The target is the ribonuclease VapC from Clostridia.

Target sequence: MAFLIDTCVLIDHLTGRLPSDASTWLEQVVTSGMAATSVIVYHELLFGARTEKARAAVEELLQAWSILPVDRQVARRAAEIRRDQAAQGRTLGMADCLIAATAELKGLKVVTANVEDFPSVEVVFPGGPAGGSSR

Starting nanobody sequence: QVQLVESGGGLVQAGGSLRLSCAASGSISSINIMGWYRQAPGKQRELVAAINSDGITNYADSVKGRFTISRDNAKNTVYLQMNSLKPGDTAVYYCNLAILFGGRGRKYWGQGTQVTVSS

The two are predicted to dock like this:
Amino acid sequence: MAFLIDTCVLIDHLTGRLPSDASTWLEQVVTSGMAATSVIVYHELLFGARTEKARAAVEELLQAWSILPVDRQVARRAAEIRRDQAAQGRTLGMADCLIAATAELKGLKVVTANVEDFPSVEVVFPGGPAGGSSR
Amino acid sequence: QVQLVESGGGLVQAGGSLRLSCAASGSISSINIMGWYRQAPGKQRELVAAINSDGITNYADSVKGRFTISRDNAKNTVYLQMNSLKPGDTAVYYCNLAILFGGRGRKYWGQGTQVTVSS
């Protein structure tokens, strides 16, 4: 695994908003076994999927993916990130801090359109519209 | 654009070894994955092995312990060392490069090199 894929990217991929060549890159990341996501991202995708058809599409997309858990170590590190950023005047949401901690502890790059939400880890912007959602 | 040139295929007896190489011409980003896929007659193309620019690898279960993927980043070249070859490894082997450059994804395939393992 080399990449942790954020919610906004997966939404854009599922809805056809990701440019076709960026979607092609993401598909190869998956087929090469280099893709992971967080259980936090999985929750967000399922919550946002309001029909059984949409939820089935989420499950089909993530069928071959590593969905990384939040354990005690991840939770502790996320709290530290959140406090450190708050001390610098930046209020990050709990979900972003959990995703960042997961990526840091696993040595993963976060693939996201919301680059400014992940100041503590290496970030990859996949291209496409500025359609990421705030958390 | 990027072009991929494979070499190293051929005919080998079961239990033998081959080393495939694939050189990528042109500039590629530091965000890339190189890999080997194979396709036997009547079968779908399948992953064999992949490696990213940081050296993180993944292998199909059918080749674990027998095949080793490696890369030389200075030469943009990926290698597949294939040991303990079996007749079931007979296929056309394709080099693959996936890059993300300036927020743009690109995918490239080589022409393929035949590997034939005789019993």

All structures and binding changes described here are computed predictions, not measurements.

The first design is I51L+I99P+G105K. In the binder, I51 grazes target M34, I99 grazes target W25, and G105 lies at the edge of target D21, A22 and W25. The model expects binding to fall sharply. No reliable complex emerges. Proline may distort the binder's CDR3 loop, but its effect cannot be separated from the others.

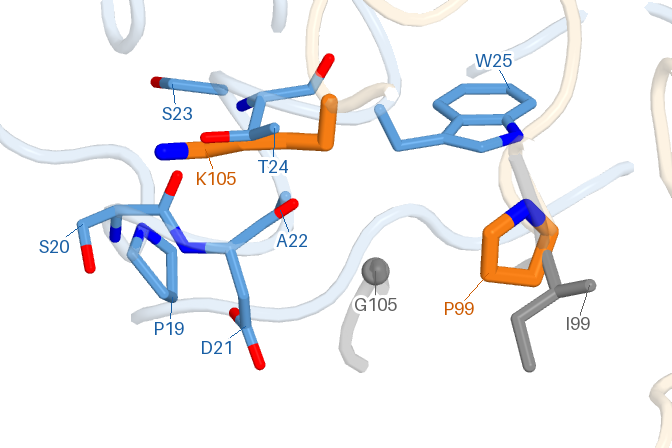
G105K and I99P overlaid on the earlier pose near target D21, A22 and W25, with old side chains gray, new ones orange and target residues blue. Only one of the repeated predictions is pictured each time, with dashes for its possible hydrogen bonds; only those that persist from model to model count as bonds in the text.

D54G+I56F+N96S alters the binder's salt bridge from D54 to target K109, the packing of I56 against target A2, and a light contact from N96 to target Q28. Carrying these replacements, the binder is predicted to bind far less well than the starting sequence. Its placement is uncertain, and losing the charge pair is one plausible cause.

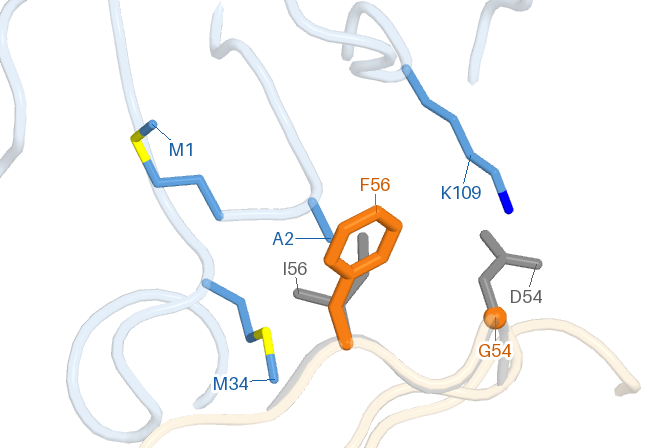
I56F and D54G overlaid on the earlier pose near target A2 and K109.

In I31Q+A50E+R104K, the original I31 rests on target F3 and V124, A50 sits against target S32, and R104 skims target D21. The predicted direction for binding is steeply downward. The model settles on no pose, perhaps because larger polar groups suit neither the hydrophobic patch nor the close fit against S32.

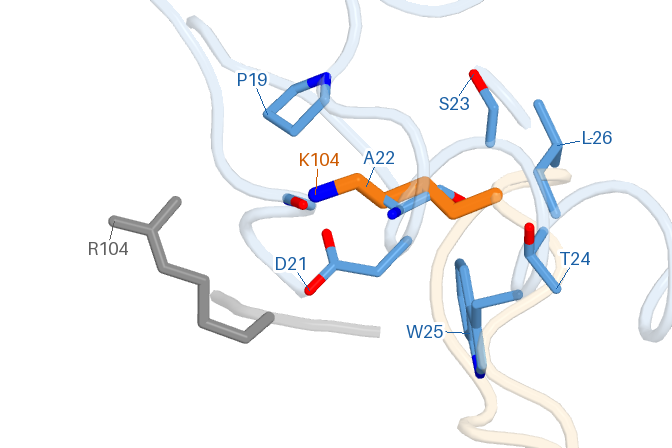
R104K overlaid on the earlier pose near target D21 and W25.

I51Y+G103L+R104K changes peripheral binder residues: I51 near target M34, G103 near target F125 to G127, and R104 near target D21. In the model, it appears to impair binding severely and leaves no dependable pose. Such faint original contacts explain little, though the added bulk could disturb the loops.

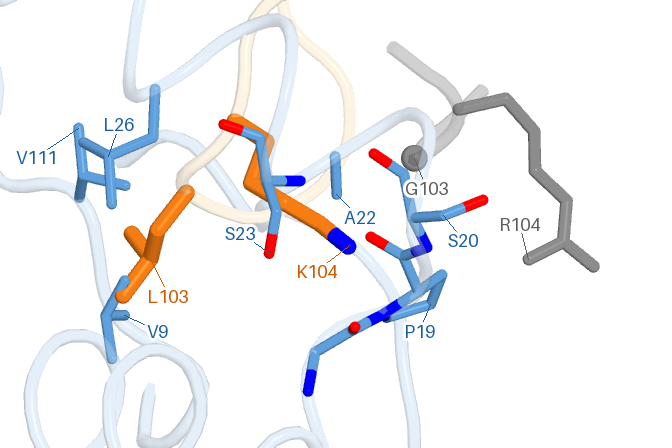
G103L and R104K overlaid on the earlier pose near target L18, P19 and A22.

I31V+I51P+R104I shortens the binder side chain resting on target F3 and V124, and replaces those brushing target M34 and D21. The prediction is that it strongly disfavors complex formation. There is no trustworthy structure to inspect, but proline removes a backbone hydrogen bond donor and may disrupt the strand leading into CDR2.

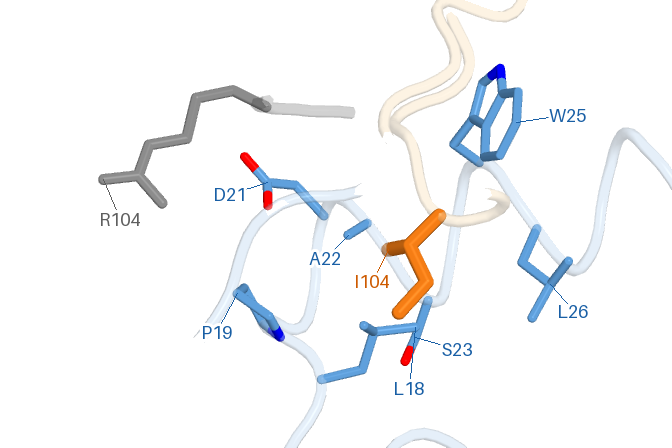
R104I overlaid on the earlier pose near target D21, A22 and W25.

Next comes I31V+N58Y+L100G. Binder I31 meets target F3 and V124, N58 hydrogen bonds to the backbone of target S32, and L100 lies against target W25 and P126. The model expects binding to drop steeply and cannot place the binder reliably. Stripping away the leucine plausibly costs hydrophobic contact, although the other replacements may contribute.

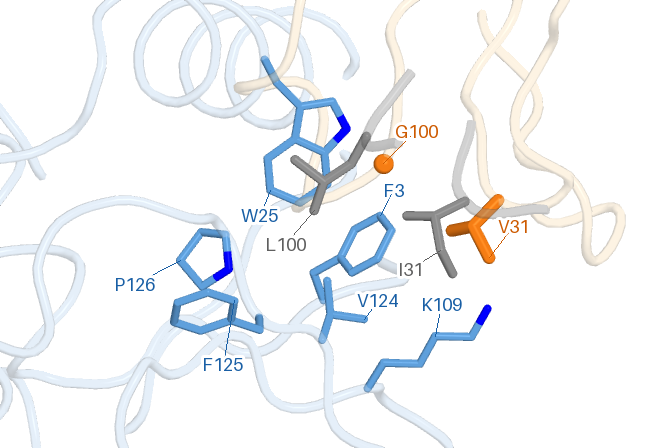
I31V and L100G overlaid on the earlier pose near target F3, W25, V124 and P126.

A50E alone replaces the small CDR2 side chain that sits against target S32. With it, the binder is greatly impaired in predicted binding and has no convincing pose. A long, charged glutamate probably cannot fit where a methyl group did. This replacement could also suffice to explain the result for I31Q+A50E+R104K.

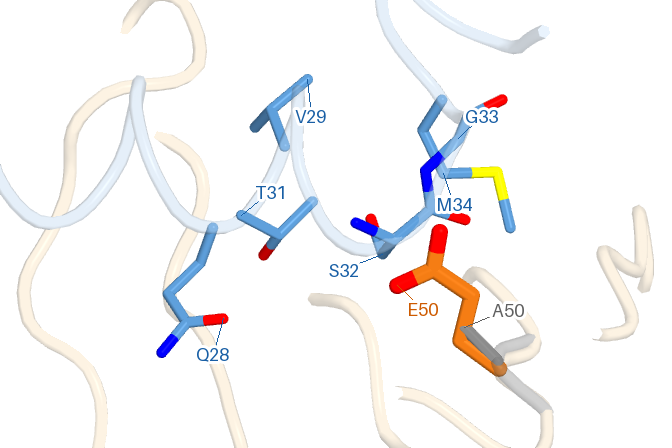
A50E overlaid on the earlier pose near target S32, G33 and M34.

N52Y changes a CDR2 residue in light contact with target A2 and M34. Computed binding moves downward, and the pose becomes uncertain. A likely reading is that an aromatic ring is hard to accommodate here, so a light contact need not mean spare room.

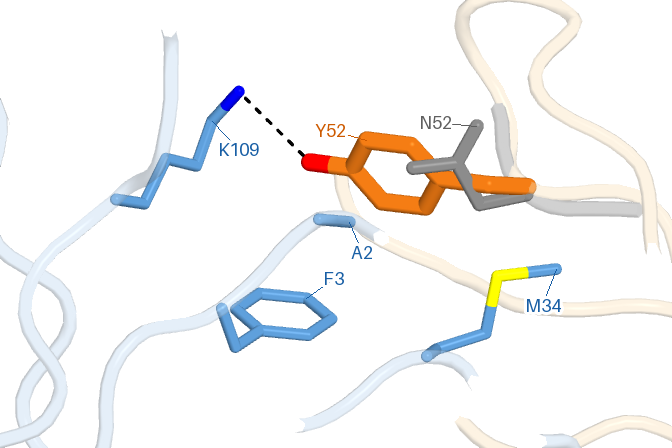
N52Y beside target A2, F3, M34 and K109.

I51F+I99T+L100K replaces binder residues that graze target M34 and W25, along with the leucine covering target W25 and P126. It appears to weaken modelled binding greatly, with no reliable pose. Lysine would bring charge to a nonpolar patch. Like the design containing L100G, this hints at a need for hydrophobic bulk without isolating it.

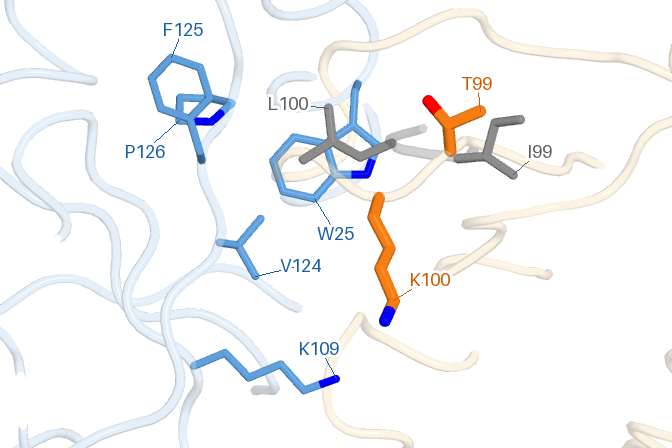
L100K and I99T overlaid on the earlier pose near target W25 and P126.

I56V+R106S+K107V is again built on the starting sequence. Binder I56 touches target A2, R106 forms a salt bridge with target D21, and K107 lies against target T24 and Q28. By prediction, the combination strongly favors complex formation, and it becomes the best design so far.

V56 now touches target M1, S106 has no lasting contact, and V107 keeps the packing on target T24 and Q28. Binder R104 takes over the salt bridge to D21, while framework Y37 trades its hydrogen bond to target T31 for packing. Valine may fit this helical surface more economically than a flexible, charged lysine, but the gain belongs to the whole set.

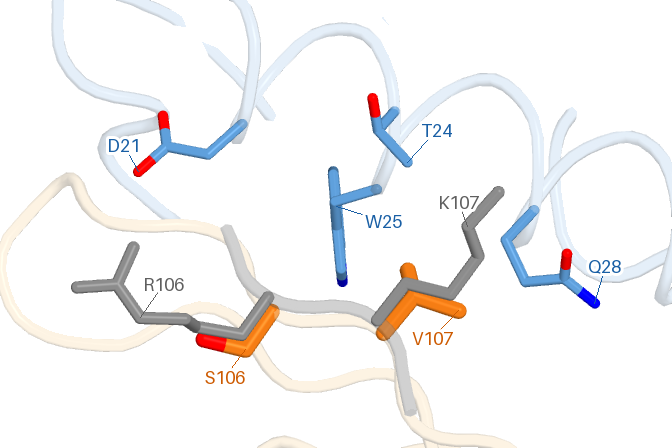
K107V and R106S beside target D21, T24, W25 and Q28.

On that background, I99M+F101A+G102Y remodels CDR3. I99 only brushes target W25, and F101 and G102 have no persistent target contact. The model expects binding to rise, so these replacements are carried forward too.

The M99 backbone hydrogen bonds to target W25, while A101 and Y102 remain without steady partners. Binder L100 gains packing on target F3, and V107 on target W25. The G105 backbone switches its hydrogen bond from target D21 to the backbone of target P126. The benefit seems to come from the loop settling differently as a whole.

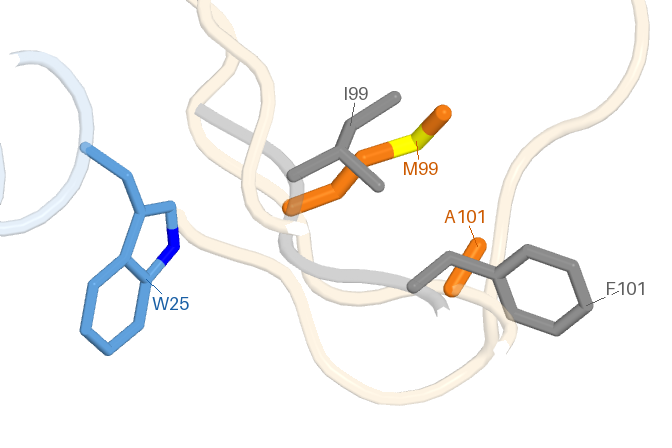
I99M and F101A beside target W25.

D54R+T57P+N58G changes CDR2, where D54 pairs with target K109, T57 grazes target M34, and N58 bonds to the backbone of target S32. Against the best design so far, this binder is predicted to be far weaker, and its position is unresolved. Arginine could repel K109, glycine lacks the bonding side chain, and proline may strain the backbone.

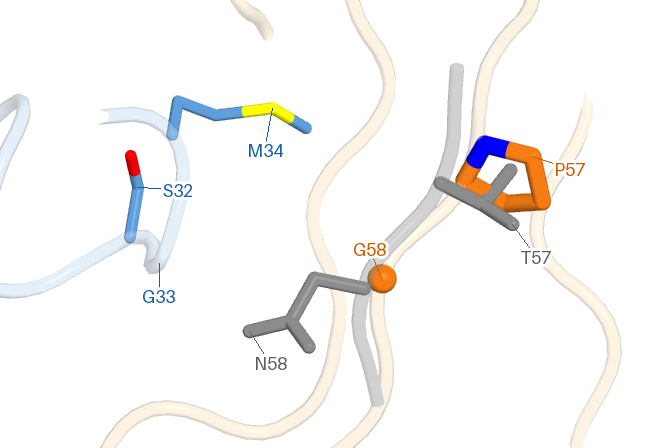
N58G and T57P overlaid on the earlier pose near target S32, G33 and M34.

D54Y+G105L+S106T involves the binder's salt bridge to target K109, its backbone bond from G105 to target P126, and a slight contact from S106 to target W25. Predicted binding heads sharply downward, without a dependable pose. Loss of the aspartate is again a suspect, though again it does not come alone.

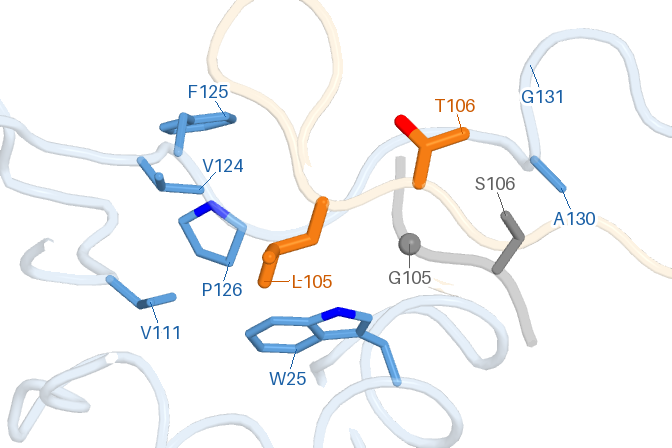
G105L and S106T near target W25, F125 and P126.

G105N changes only the binder glycine whose backbone bonds to that of target P126. It appears to improve computed binding and joins the best design so far.

N105 itself makes no lasting target contact. Instead, binder Y102 hydrogen bonds through its backbone to target D21 and through its side chain to the backbone of target F125. Binder L100 leaves target F3 and V124 and gains A22, while R104 loses its salt bridge to target D21. The asparagine probably acts indirectly, encouraging a loop shape that engages the tyrosine.

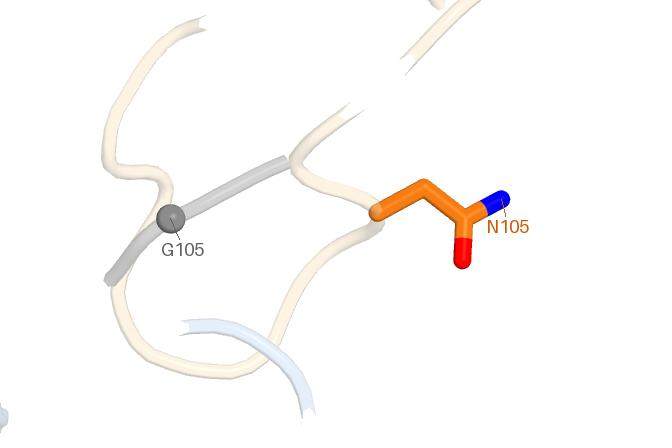
G105N with the old binder overlaid on the new pose and no target residue near enough to be drawn.

In N58Y+Y102K+G103S, the original N58 bonds to the backbone of target S32. Binder Y102 bonds to target D21 and F125 and rests on G127 and G128, while the binder's G103 backbone also bonds to D21. The model suggests that this set strongly disfavors complex formation. Y58 lies against target S32 and G33, K102 has no steady partner, and S103 only skims D21. The new packing apparently cannot repay the lost hydrogen bonds and ring contacts.

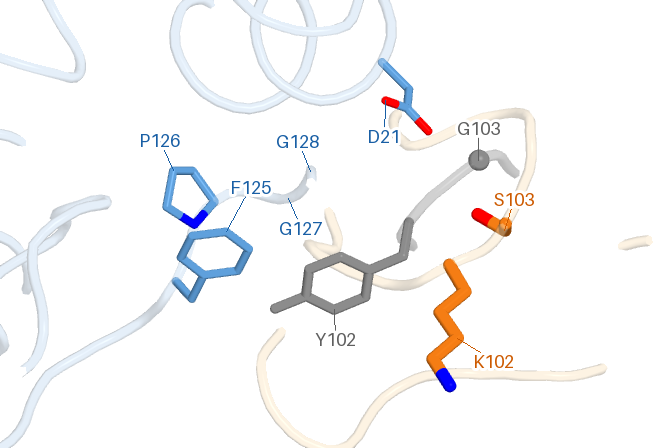
Y102K and G103S beside target D21 and F125 to G128.

N58L+S106H+V107M also replaces the binder's partner for the target S32 backbone. At this stage S106 bonds to the backbone of target D21 and touches W25, and V107 rests on target T24 and Q28. The model expects binding to fall a long way and finds no reliable arrangement. Leucine's side chain cannot hydrogen bond, and the larger CDR3 residues may crowd the target helix.

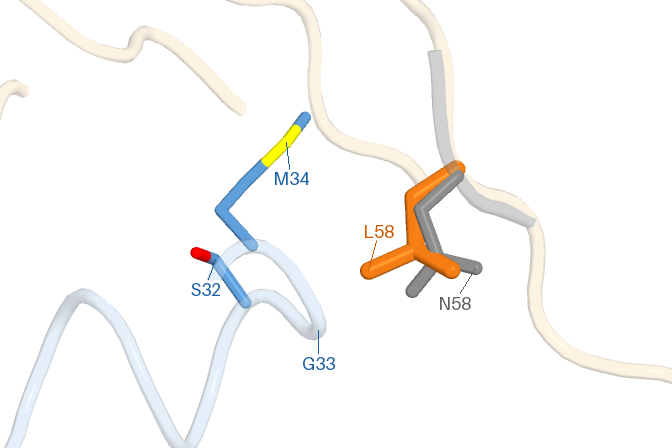
N58L overlaid on the earlier pose near target S32, G33 and M34.

Y102P+G103S+S106F replaces binder residues that each hydrogen bond to target D21, with Y102 also reaching target F125, G127 and G128, and S106 touching target W25. Carrying it, the binder is weaker in predicted binding than the best design so far. P102 and S103 have no steady target contact. F106 packs against target D21, A22, W25 and G127, and the binder's N105 backbone bonds to D21. These gains may offset only part of the lost network.

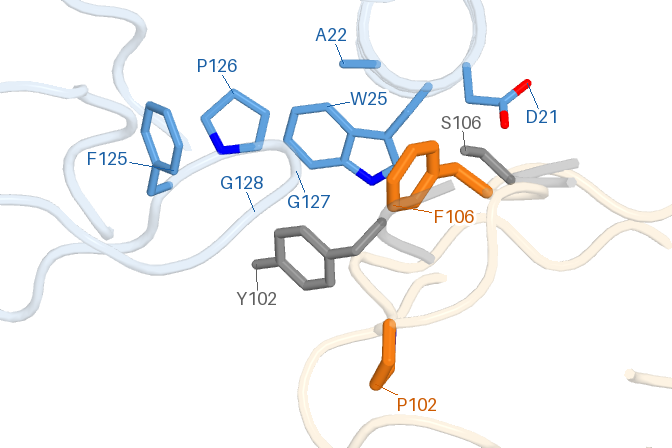
S106F and Y102P beside target D21, A22, W25 and G127.

M99E replaces a CDR3 methionine that now only grazes target W25. The expected direction for binding is downward. E99 grazes W25 as well, but binder Y102 loses its bonds to target D21 and F125, and G103 loses its bond to D21. The new charge likely shifts the loop, so the cost appears at neighboring residues.

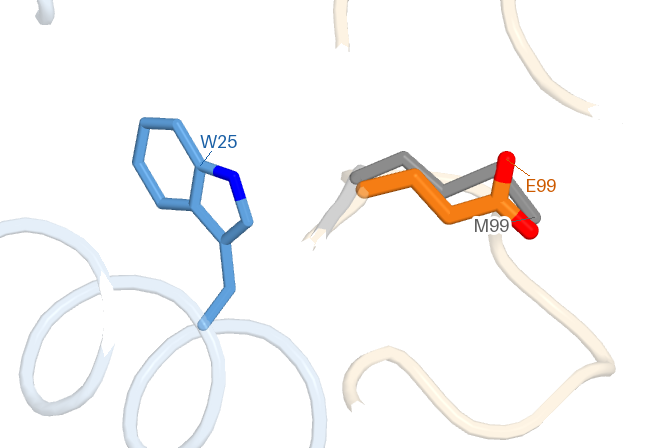
M99E beside target W25.

The best design overall carries I56V+I99M+F101A+G102Y+G105N+R106S+K107V. It has a confidently modelled interface and is predicted to bind far better than the starting nanobody.

Final sequence: QVQLVESGGGLVQAGGSLRLSCAASGSISSINIMGWYRQAPGKQRELVAAINSDGVTNYADSVKGRFTISRDNAKNTVYLQMNSLKPGDTAVYYCNLAMLAYGRNSVYWGQGTQVTVSS

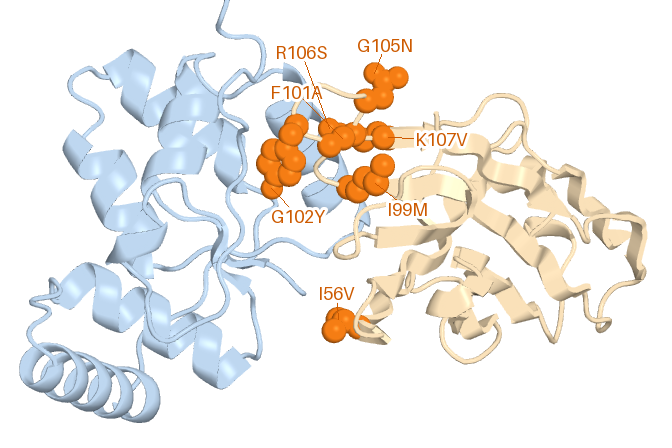
The whole final complex, with the target pale blue, the binder pale orange and side chains that differ from the start as orange spheres.

Against this target, the predictions favor hydrophobic binder side chains on the nonpolar patches: I31 and I33 around target F3, V29 and M34, L100 on target A22, W25 and P126, and a compact V107 on target T24 and Q28. Binder Y37, N96 and A98 gather around target Q28, while L47 and a small A50 meet target S32. The favored design also keeps an acidic D54 for target K109 and a hydrogen bonding N58 for the S32 backbone, though neither is tested alone.

In CDR3, the predictions favor a shape that lets Y102, G103 and S106 bond to target D21 while the tyrosine reaches target F125 to G128, with M99 and N105 apparently supporting that shape. They argue most directly against glutamate at binder positions 50 and 99 and tyrosine at 52. On the evidence of combined replacements, they also discourage changing I51, putting proline into CDR2 or CDR3, and giving up D54, N58, L100 or Y102.